The target is bacterial ferrous iron transport protein A.

Target sequence: MPEPSDATLGQLRGKQVVVRLRTADPDRTWDLNAELASNDHTWLQLRNPRAGQRTFAVRRDMVVDIEPGKSAAGAVAG

Starting nanobody, numbered sequentially rather than by an antibody scheme: QVQLQESGGGLVQPGGSLRLSCAASGTDFKFSLMGWYRQAPGKERELVASIGGNGETKYAESVEGRFTISRDNVKNTLYLQMNSLKPEDTAMYYCRDLFKDSWGQGTQVTVSS

A model of the two together, with the target as the first chain:
Amino acid sequence: MPEPSDATLGQLRGKQVVVRLRTADPDRTWDLNAELASNDHTWLQLRNPRAGQRTFAVRRDMVVDIEPGKSAAGAVAG
Amino acid sequence: QVQLQESGGGLVQPGGSLRLSCAASGTDFKFSLMGWYRQAPGKERELVASIGGNGETKYAESVEGRFTISRDNVKNTLYLQMNSLKPEDTAMYYCRDLFKDSWGQGTQVTVSS
């Protein structure tokens, strides 16, 4: 499973994104709407739009796809 | 190691209600993706409902409007409120941590007159 590249994450940092996480069901993802606050080689730090400055971490290798998104109010929970 | 223990199953008449609970330990529950699955005799196990750490939910079409998944991140407990139960809801119900791929042992729900 390819994880997102450094170039892709660099383009998206600071922006609202849709992050698709793999789950234990192989044909199903869990989709998150959040700001990509920062990242390193192992982790993405995401900020929930309703959570102010708080971030939460997801593993980079759990990410199946990441793309530009709309505000969290317009997203459907996965 | 994640440990999950379901409870709250039982025998109920059609149209009745039950509330299932799943106590979790050995995981950072507030960040988990949790789900309820069910398996009727002779059928494959199916996802009934799921809930993320941020509280977002998804439901199978067959239960939407009748079942409500919820979580209590203080008690590390997952719930399934089942209303308007039908005989086809008869199944063993399991909770699962969908990120860690861990299963509970199941609780039986039987809907019969």
């Amino acid at each position: 499973m390819p994880e997102p590249s450094d170039a892709t994450l660099g383009q998206l940092r600071g922006k609202q994104v849709v992050v698709r996480l793999r789950t234990a069901d192989p044909d199903r993802t869990w989709d998150l709407n959040a700001e990509l606050a920062s990242n390193d080689h192992t982790w993405l730090q995401l900020r929930n739009p309703r959570a102010g400055q708080r971030t939460f971490a997801v593993r980079r290798d759990m990410v199946v796809d990441i793309e530009p998104g709309k505000s969290a109010a317009g997203a459907v929970a996965g | 190691q994640v440990q999950l223990q379901e409870s709250g199953g039982g025998l109920v008449q059609p149209g009745g209600s039950l509330r299932l609970s799943c106590a979790a330990s050995g995981t950072d529950f507030k960040f988990s993706l949790m789900g309820w699955y069910r398996q009727a005799p002779g059928k494959e196990r199916e996802l009934v409902a799921s809930i993320g750490g941020n509280g977002e939910t998804k439901y199978a079409e067959s239960v939407e409007g009748r079942f409500t998944i919820s979580r209590d991140n203080v008690k590390n407990t997952l719930y399934l409120q089942m209303n308007s139960l039908k005989p086809e809801d008869t199944a063993m119900y399991y909770c699962r941590d969908l990120f860690k791929d861990s299963w509970g042992q199941g609780t039986q729900v039987t809907v019969s007159s």

Every structure and binding outcome here comes from a model, and none has been measured.

## L98P

The starting nanobody is our first template, the design to beat. Its L98, in CDR3, rests against target T23 and makes a backbone-to-backbone hydrogen bond with target A24. Where does the L98P variant land?

Below the template in predicted binding, and without a reliable pose. Proline lacks an amide hydrogen and constrains the loop, so it may disrupt that backbone pairing.

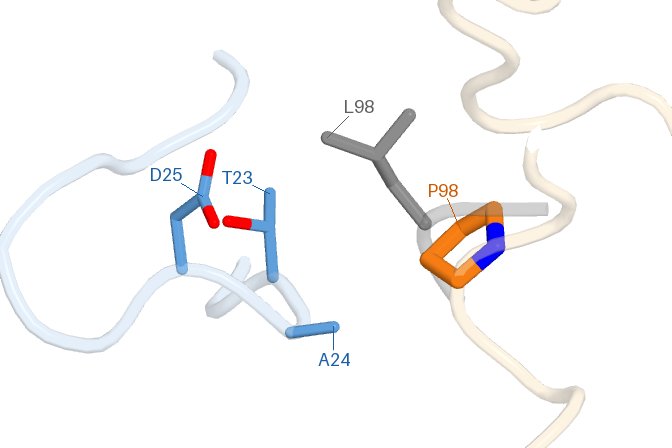
L98P overlaid on the template's pose near target T23, A24 and D25, with the old side chain gray, the new one orange and target residues blue. These views use one predicted model apiece and draw its polar contacts as dashes; some don't hold up in repeat predictions, and the text doesn't count them.

## K58Y

Binder K58, in CDR2, lies against target W30. Would we expect K58Y to bind less well than the template?

Yes, weaker binding is expected. The model cannot place this variant confidently. Perhaps a rigid ring fits beside the tryptophan less easily than flexible lysine does.

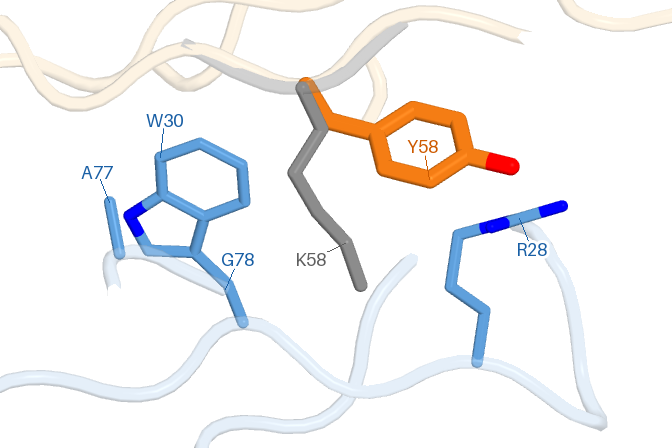
K58Y overlaid near target R28, W30, A77 and G78.

## L33M

In CDR1, binder L33 touches target T23 and W30. Should L33M go forward into affinity maturation?

No, it is predicted to undermine binding. No dependable pose emerges, though branched leucine may fill this spot better than the more mobile methionine.

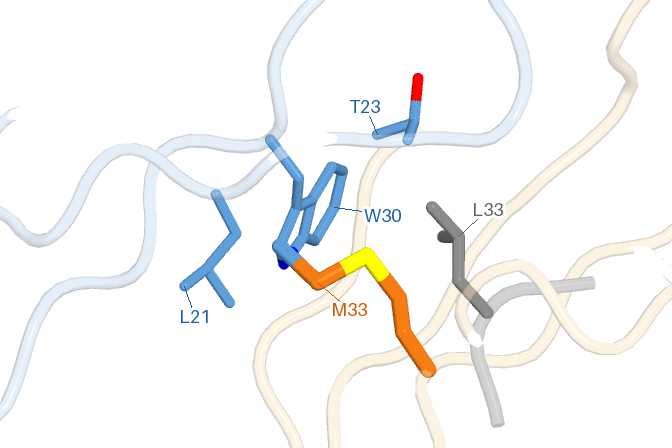
L33M beside target L21, T23 and W30.

## F31L, T57I, L98F and D101Q

Binder F31 grazes target F56, while binder T57 has no steady partner. In CDR3, L98 meets target T23 and A24, and D101 also touches that alanine. Is the nanobody a worse binder after F31L, T57I, L98F and D101Q?

Yes, it is predicted to bind worse. With an uncertain pose and simultaneous edits, no one change can take the blame.

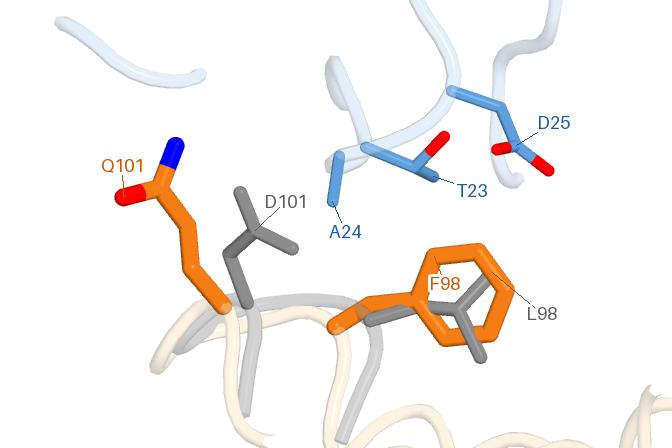
L98F and D101Q overlaid near target T23, A24 and D25.

## R96Y

Binder R96, in CDR3, leans on target A24 and forms a salt bridge with target D25. Does R96Y help or hurt?

It hurts predicted binding and leaves the pose unsettled. Tyrosine has no positive charge to offer the aspartate, which probably explains the loss.

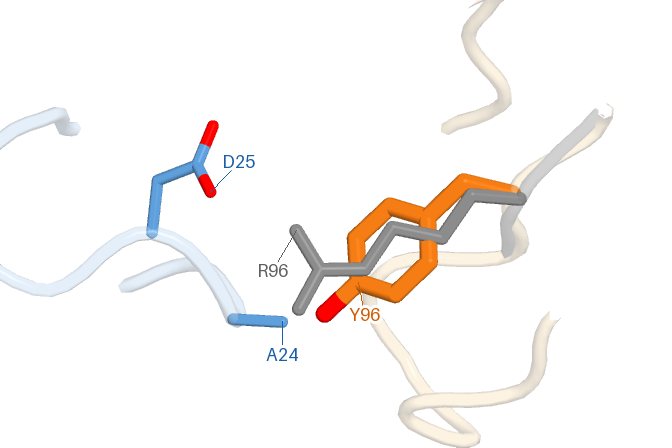
R96Y overlaid near target A24 and D25.

## G52D, N54H, R96P and F99M

In CDR2, G52 brushes target W30, and N54 skims target L32 and N48. Binder R96 holds the salt bridge, and binder F99 sits against target L21 and M62. Do G52D, N54H, R96P and F99M make a better binder?

No, the model predicts a poorer one and finds no clear pose. Losing the arginine is a plausible cause, but the other edits may contribute.

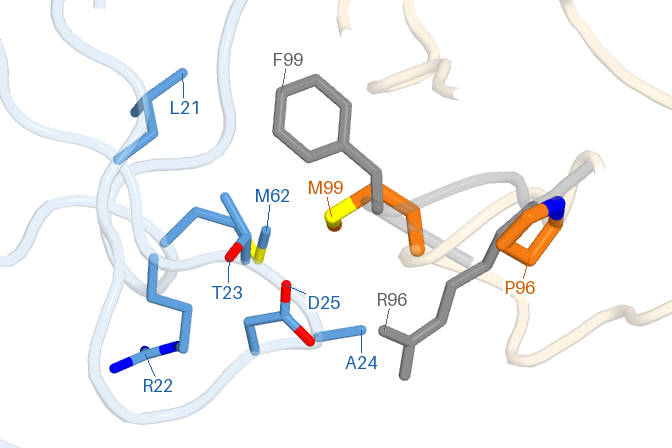
F99M and R96P overlaid near target L21, A24, D25 and M62.

## G52L, K58T, R96Y and L98V

Binder G52 and K58 both lie by target W30, while binder R96 and L98 hold the target loop from T23 to D25. Where does a variant with G52L, K58T, R96Y and L98V land?

Below the template in the prediction, with no trustworthy pose. R96Y is unfavorable alone, so this says little about its companions.

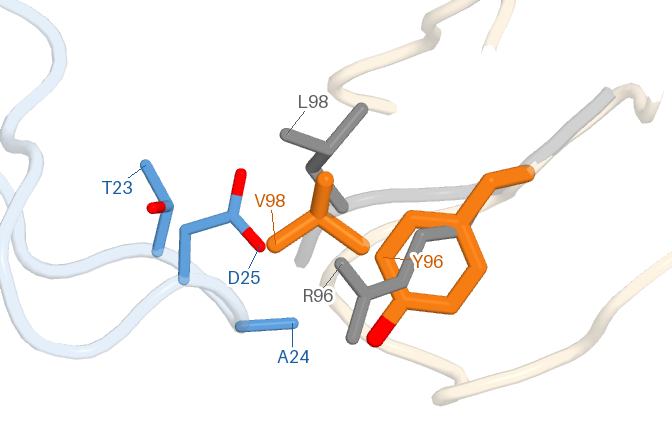
L98V and R96Y overlaid near target T23, A24 and D25.

## G52L

Binder G52 has no side chain and only just reaches target W30. Would we expect G52L alone to bind less well than the template?

No, far better binding is expected, and this variant becomes the template. The leucine nestles against target W30, L32 and F56. Elsewhere, binder F31 gains contact with target W43 and A57, and binder E56 hydrogen-bonds to target N48.

Leucine probably fills a gap over these hydrophobic strand residues, shielding them from water. The same edit was in the previous variant, so a losing combination can hide a useful change.

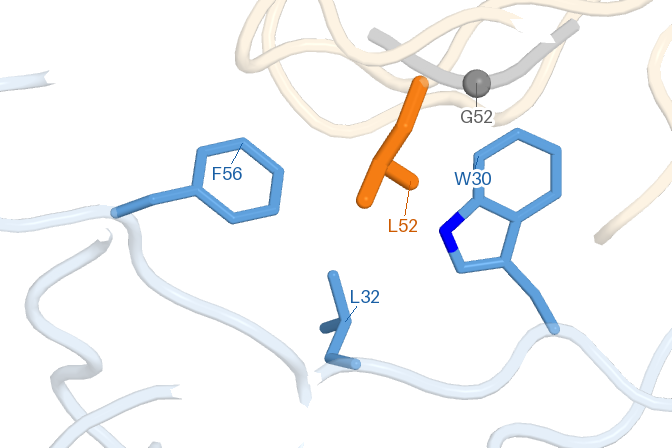
G52L beside target W30, L32 and F56.

## R96V

Binder R96 still touches target A24 and pairs with target D25. Should R96V be carried forward?

No, predicted binding falls sharply and the pose becomes unreliable. Short, neutral valine cannot form the salt bridge, which seems to matter even with L52 in the binder.

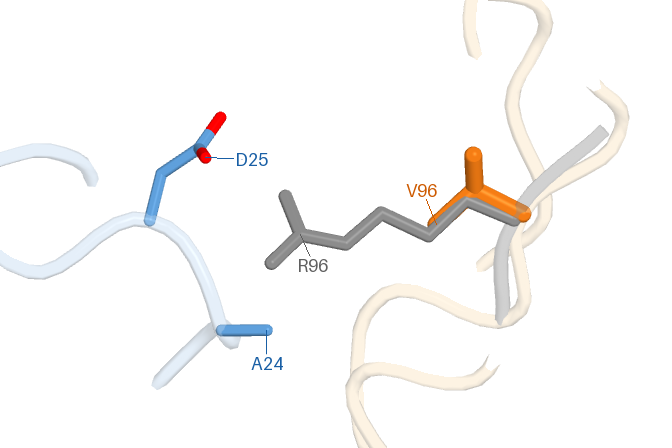
R96V overlaid near target A24 and D25.

## E56W

Binder E56, in CDR2, hydrogen-bonds to target N48. Is the nanobody a worse binder after E56W?

No, it is predicted to bind better, and E56W joins the template. The tryptophan spreads across target L32, N33, N48, F56 and A77. New hydrogen bonds link binder S50 to target W30 and binder K58 to the backbone of target D31, while binder L33 loses target T23 and binder L52 loses target F56. The broad ring probably buries enough surface to outweigh those losses and the glutamate's hydrogen bond.

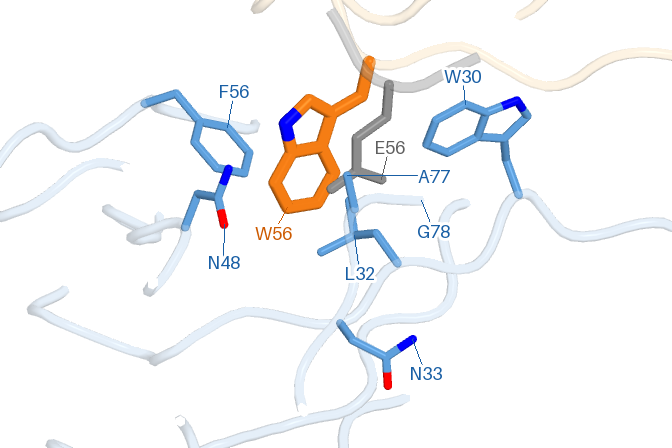
E56W among target W30, L32, N33, N48, F56 and A77.

## D101I

Binder D101 rests against target A24. Does D101I help or hurt?

It hurts, according to the model. Isoleucine only grazes the alanine, and binder R96 loses its contact there too, although binder S50 and L52 gain packing against target W30 and F56, respectively. A small polar residue may hold this part of CDR3 in place better than a branched hydrophobic one.

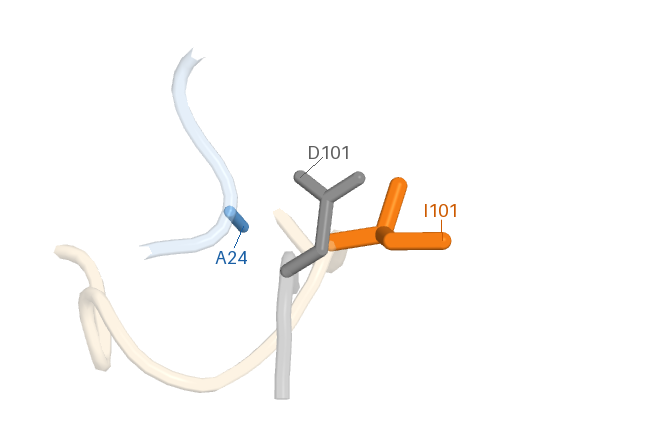
D101I beside target A24.

## L52M

In the template, binder L52 presses against target W30. Is the L52M variant a better binder?

No, it is predicted to be far poorer. Methionine still meets the tryptophan, so the contacts do not explain the drop. Leucine's branched shape may matter as much as its hydrophobicity.

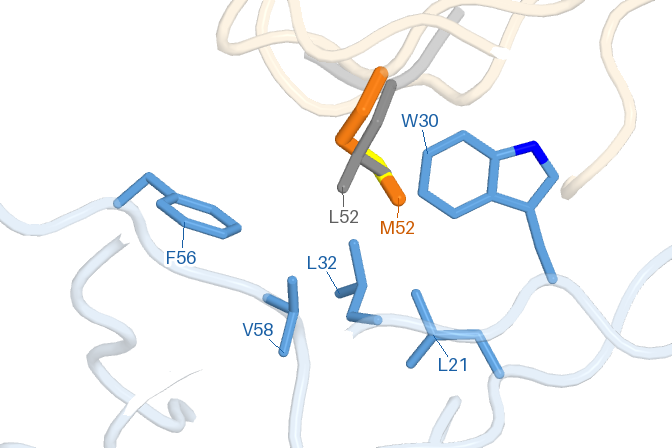
L52M among target L21, W30, L32, F56 and V58.

## S50G, N54G, W56A and R96K

Binder S50 hydrogen-bonds to target W30, and binder N54 touches target F56. Binder W56 covers the patch around target L32, and binder R96 pairs with target D25. Where do S50G, N54G, W56A and R96K leave the design?

Far below the template in predicted binding, with no convincing pose. Trimming CDR2 likely removes much of its contact surface, and lysine may not reproduce arginine's geometry, but these effects cannot be separated.

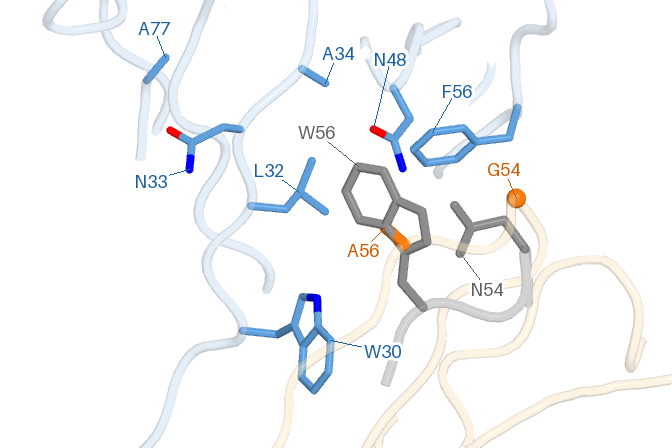
W56A and N54G near target W30, L32, N33, N48 and F56.

## D101G

Binder D101 contacts target A24. Would we expect D101G, which removes the side chain, to bind less well than the template?

Yes, weaker binding is expected. Glycine hardly reaches the alanine, and binder L98 loses target T23. As with isoleucine, binder S50 and L52 gain contacts, apparently too little to offset a looser hold on the target loop.

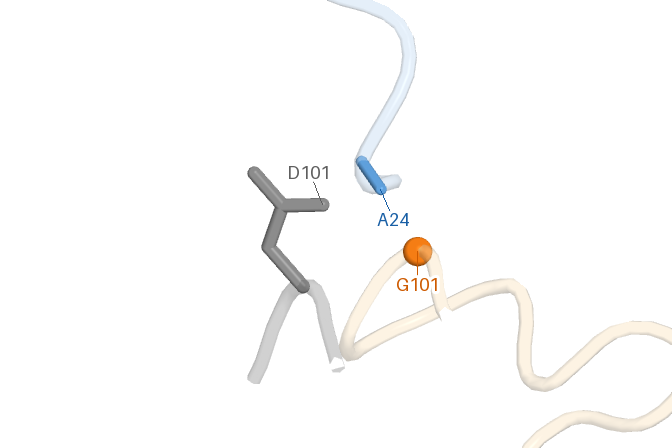
D101G beside target A24.

## F31H, N54E, G55D and F99Y

Binder F31 touches target W43, binder N54 touches target F56, and binder F99 meets target L21 and M62. Binder G55 has no lasting contact. Should F31H, N54E, G55D and F99Y go forward?

Yes, together they boost predicted binding, and all enter the template. H31 lies against target W43, F56 and A57, and Y99 against target R22 and M62. E54 has no steady partner, and D55 just brushes target N48 and A51.

Binder S50 and W56 gain packing against target W30, and binder L52 regains target F56. Meanwhile, binder Y37 loses a hydrogen bond to target D25, and binder R96 and L98 lose their packing against target A24 and T23, respectively. A closer fit over the target's strands may explain the gain, though no single edit can be credited.

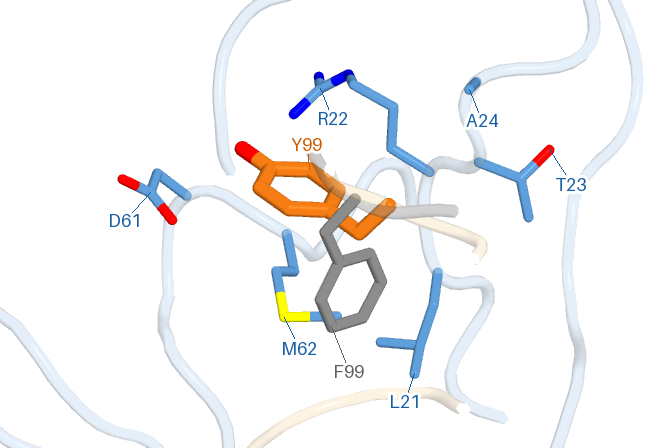
F99Y near target L21, R22, D61 and M62.

## H31W, I51W, W56E and L98N

Binder H31 and W56 cover neighboring patches that share target F56. Binder I51 skims target W30, and binder L98 bonds to the backbone of target A24. Is the nanobody a worse binder after H31W, I51W, W56E and L98N?

Yes, far worse in the model, which cannot settle on a pose. Reversing the helpful E56W is a likely contributor, and the new tryptophans may also crowd their surroundings.

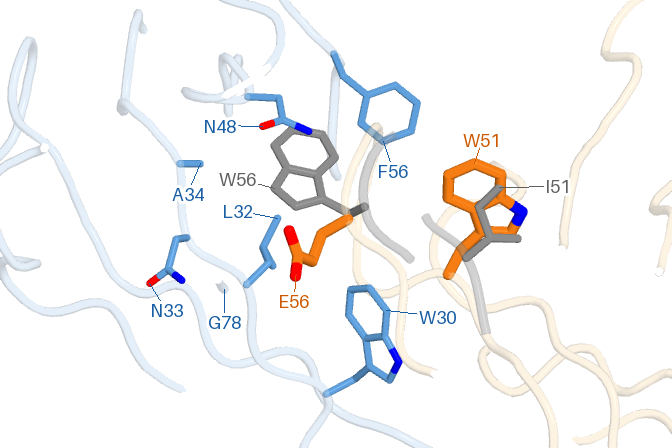
W56E and I51W overlaid near target W30, L32, N33, N48 and F56.

## L98N

Binder L98 now engages the target through its backbone hydrogen bond to A24. Does L98N alone help or hurt?

It hurts predicted binding. The hydrogen bond survives, so the contacts offer no explanation. Leucine may help shape CDR3 in a way asparagine does not.

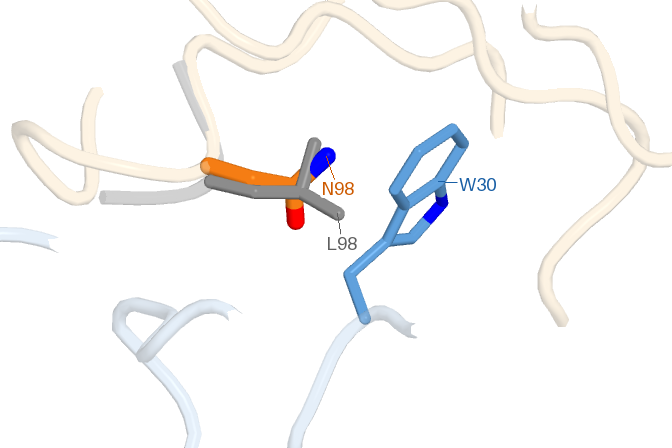
L98N shown with target W30.

## D101N

Binder D101 still sits against target A24. Is D101N, which keeps the shape but drops the charge, an improvement on the template?

No, the two are predicted to be on par, and the template keeps D101. Asparagine preserves the contact that isoleucine and glycine weakened, suggesting that size and polarity matter more here than charge.

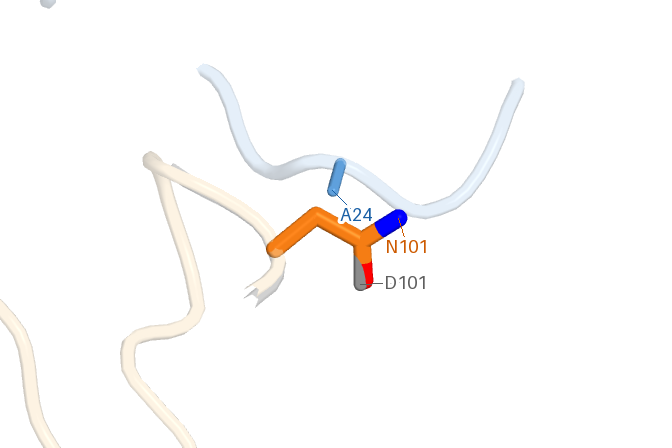
D101N beside target A24.

## W56H

Binder W56 spans target W30, L32, L46, R47, N48 and F56, and hydrogen-bonds to the backbone of target N33. Where does W56H land relative to the template?

Below it in predicted binding. Histidine keeps target L32, N48 and F56 but loses the rest, including the hydrogen bond, and binder H31 slips away from target F56. The smaller ring seems unable to cover the whole patch.

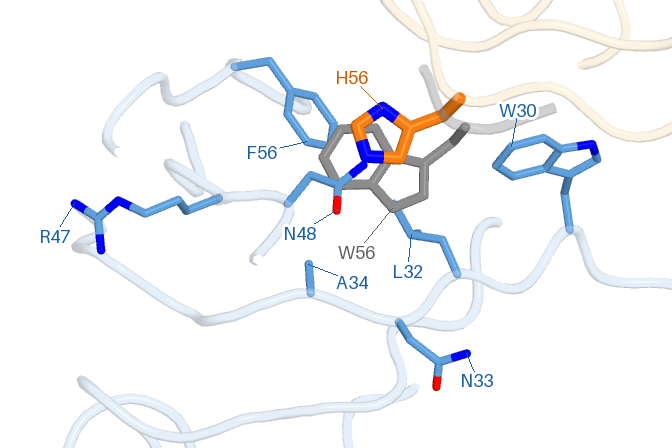
W56H among target W30, L32, N33, R47, N48 and F56.

## What this target wants

The best design carries F31H, G52L, N54E, G55D, E56W and F99Y. It has a confidently modelled interface and is predicted to bind far better than the starting nanobody.

Final sequence: QVQLQESGGGLVQPGGSLRLSCAASGTDFKHSLMGWYRQAPGKERELVASILGEDWTKYAESVEGRFTISRDNVKNTLYLQMNSLKPEDTAMYYCRDLYKDSWGQGTQVTVSS

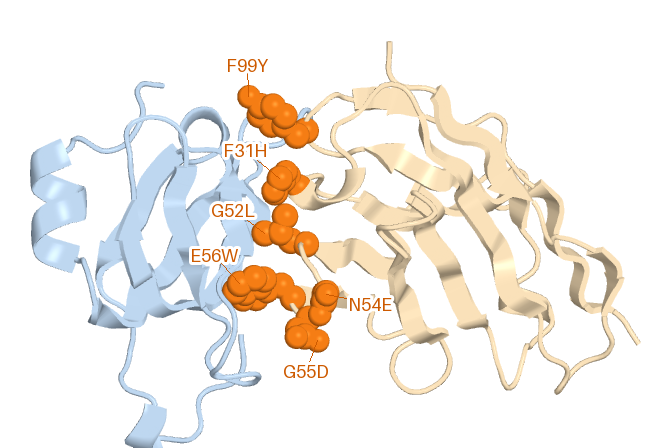
The final complex, with the target pale blue, the binder pale orange and side chains that differ from the start as orange spheres.

The predictions favor a binder that covers the hydrophobic surface around target W30, L32 and F56. That calls for leucine at binder position 52 and the broad ring of tryptophan at 56, with binder L33, S50 and K58 gathered around target W30. Binder H31 and Y99 extend the interface, though their support comes only from a combined edit.

At the target's A24 and D25 loop, the predictions favor binder R96 for the salt bridge, leucine at 98 with its backbone hydrogen bond intact, and a small polar aspartate or asparagine at 101.

They argue against removing the binder's charge at 96, shrinking the ring at 56, or placing tyrosine at 58, proline or asparagine at 98, or glycine or isoleucine at 101. Even the mild-looking swap of leucine for methionine is predicted to weaken binding at 33, and to do so severely at 52.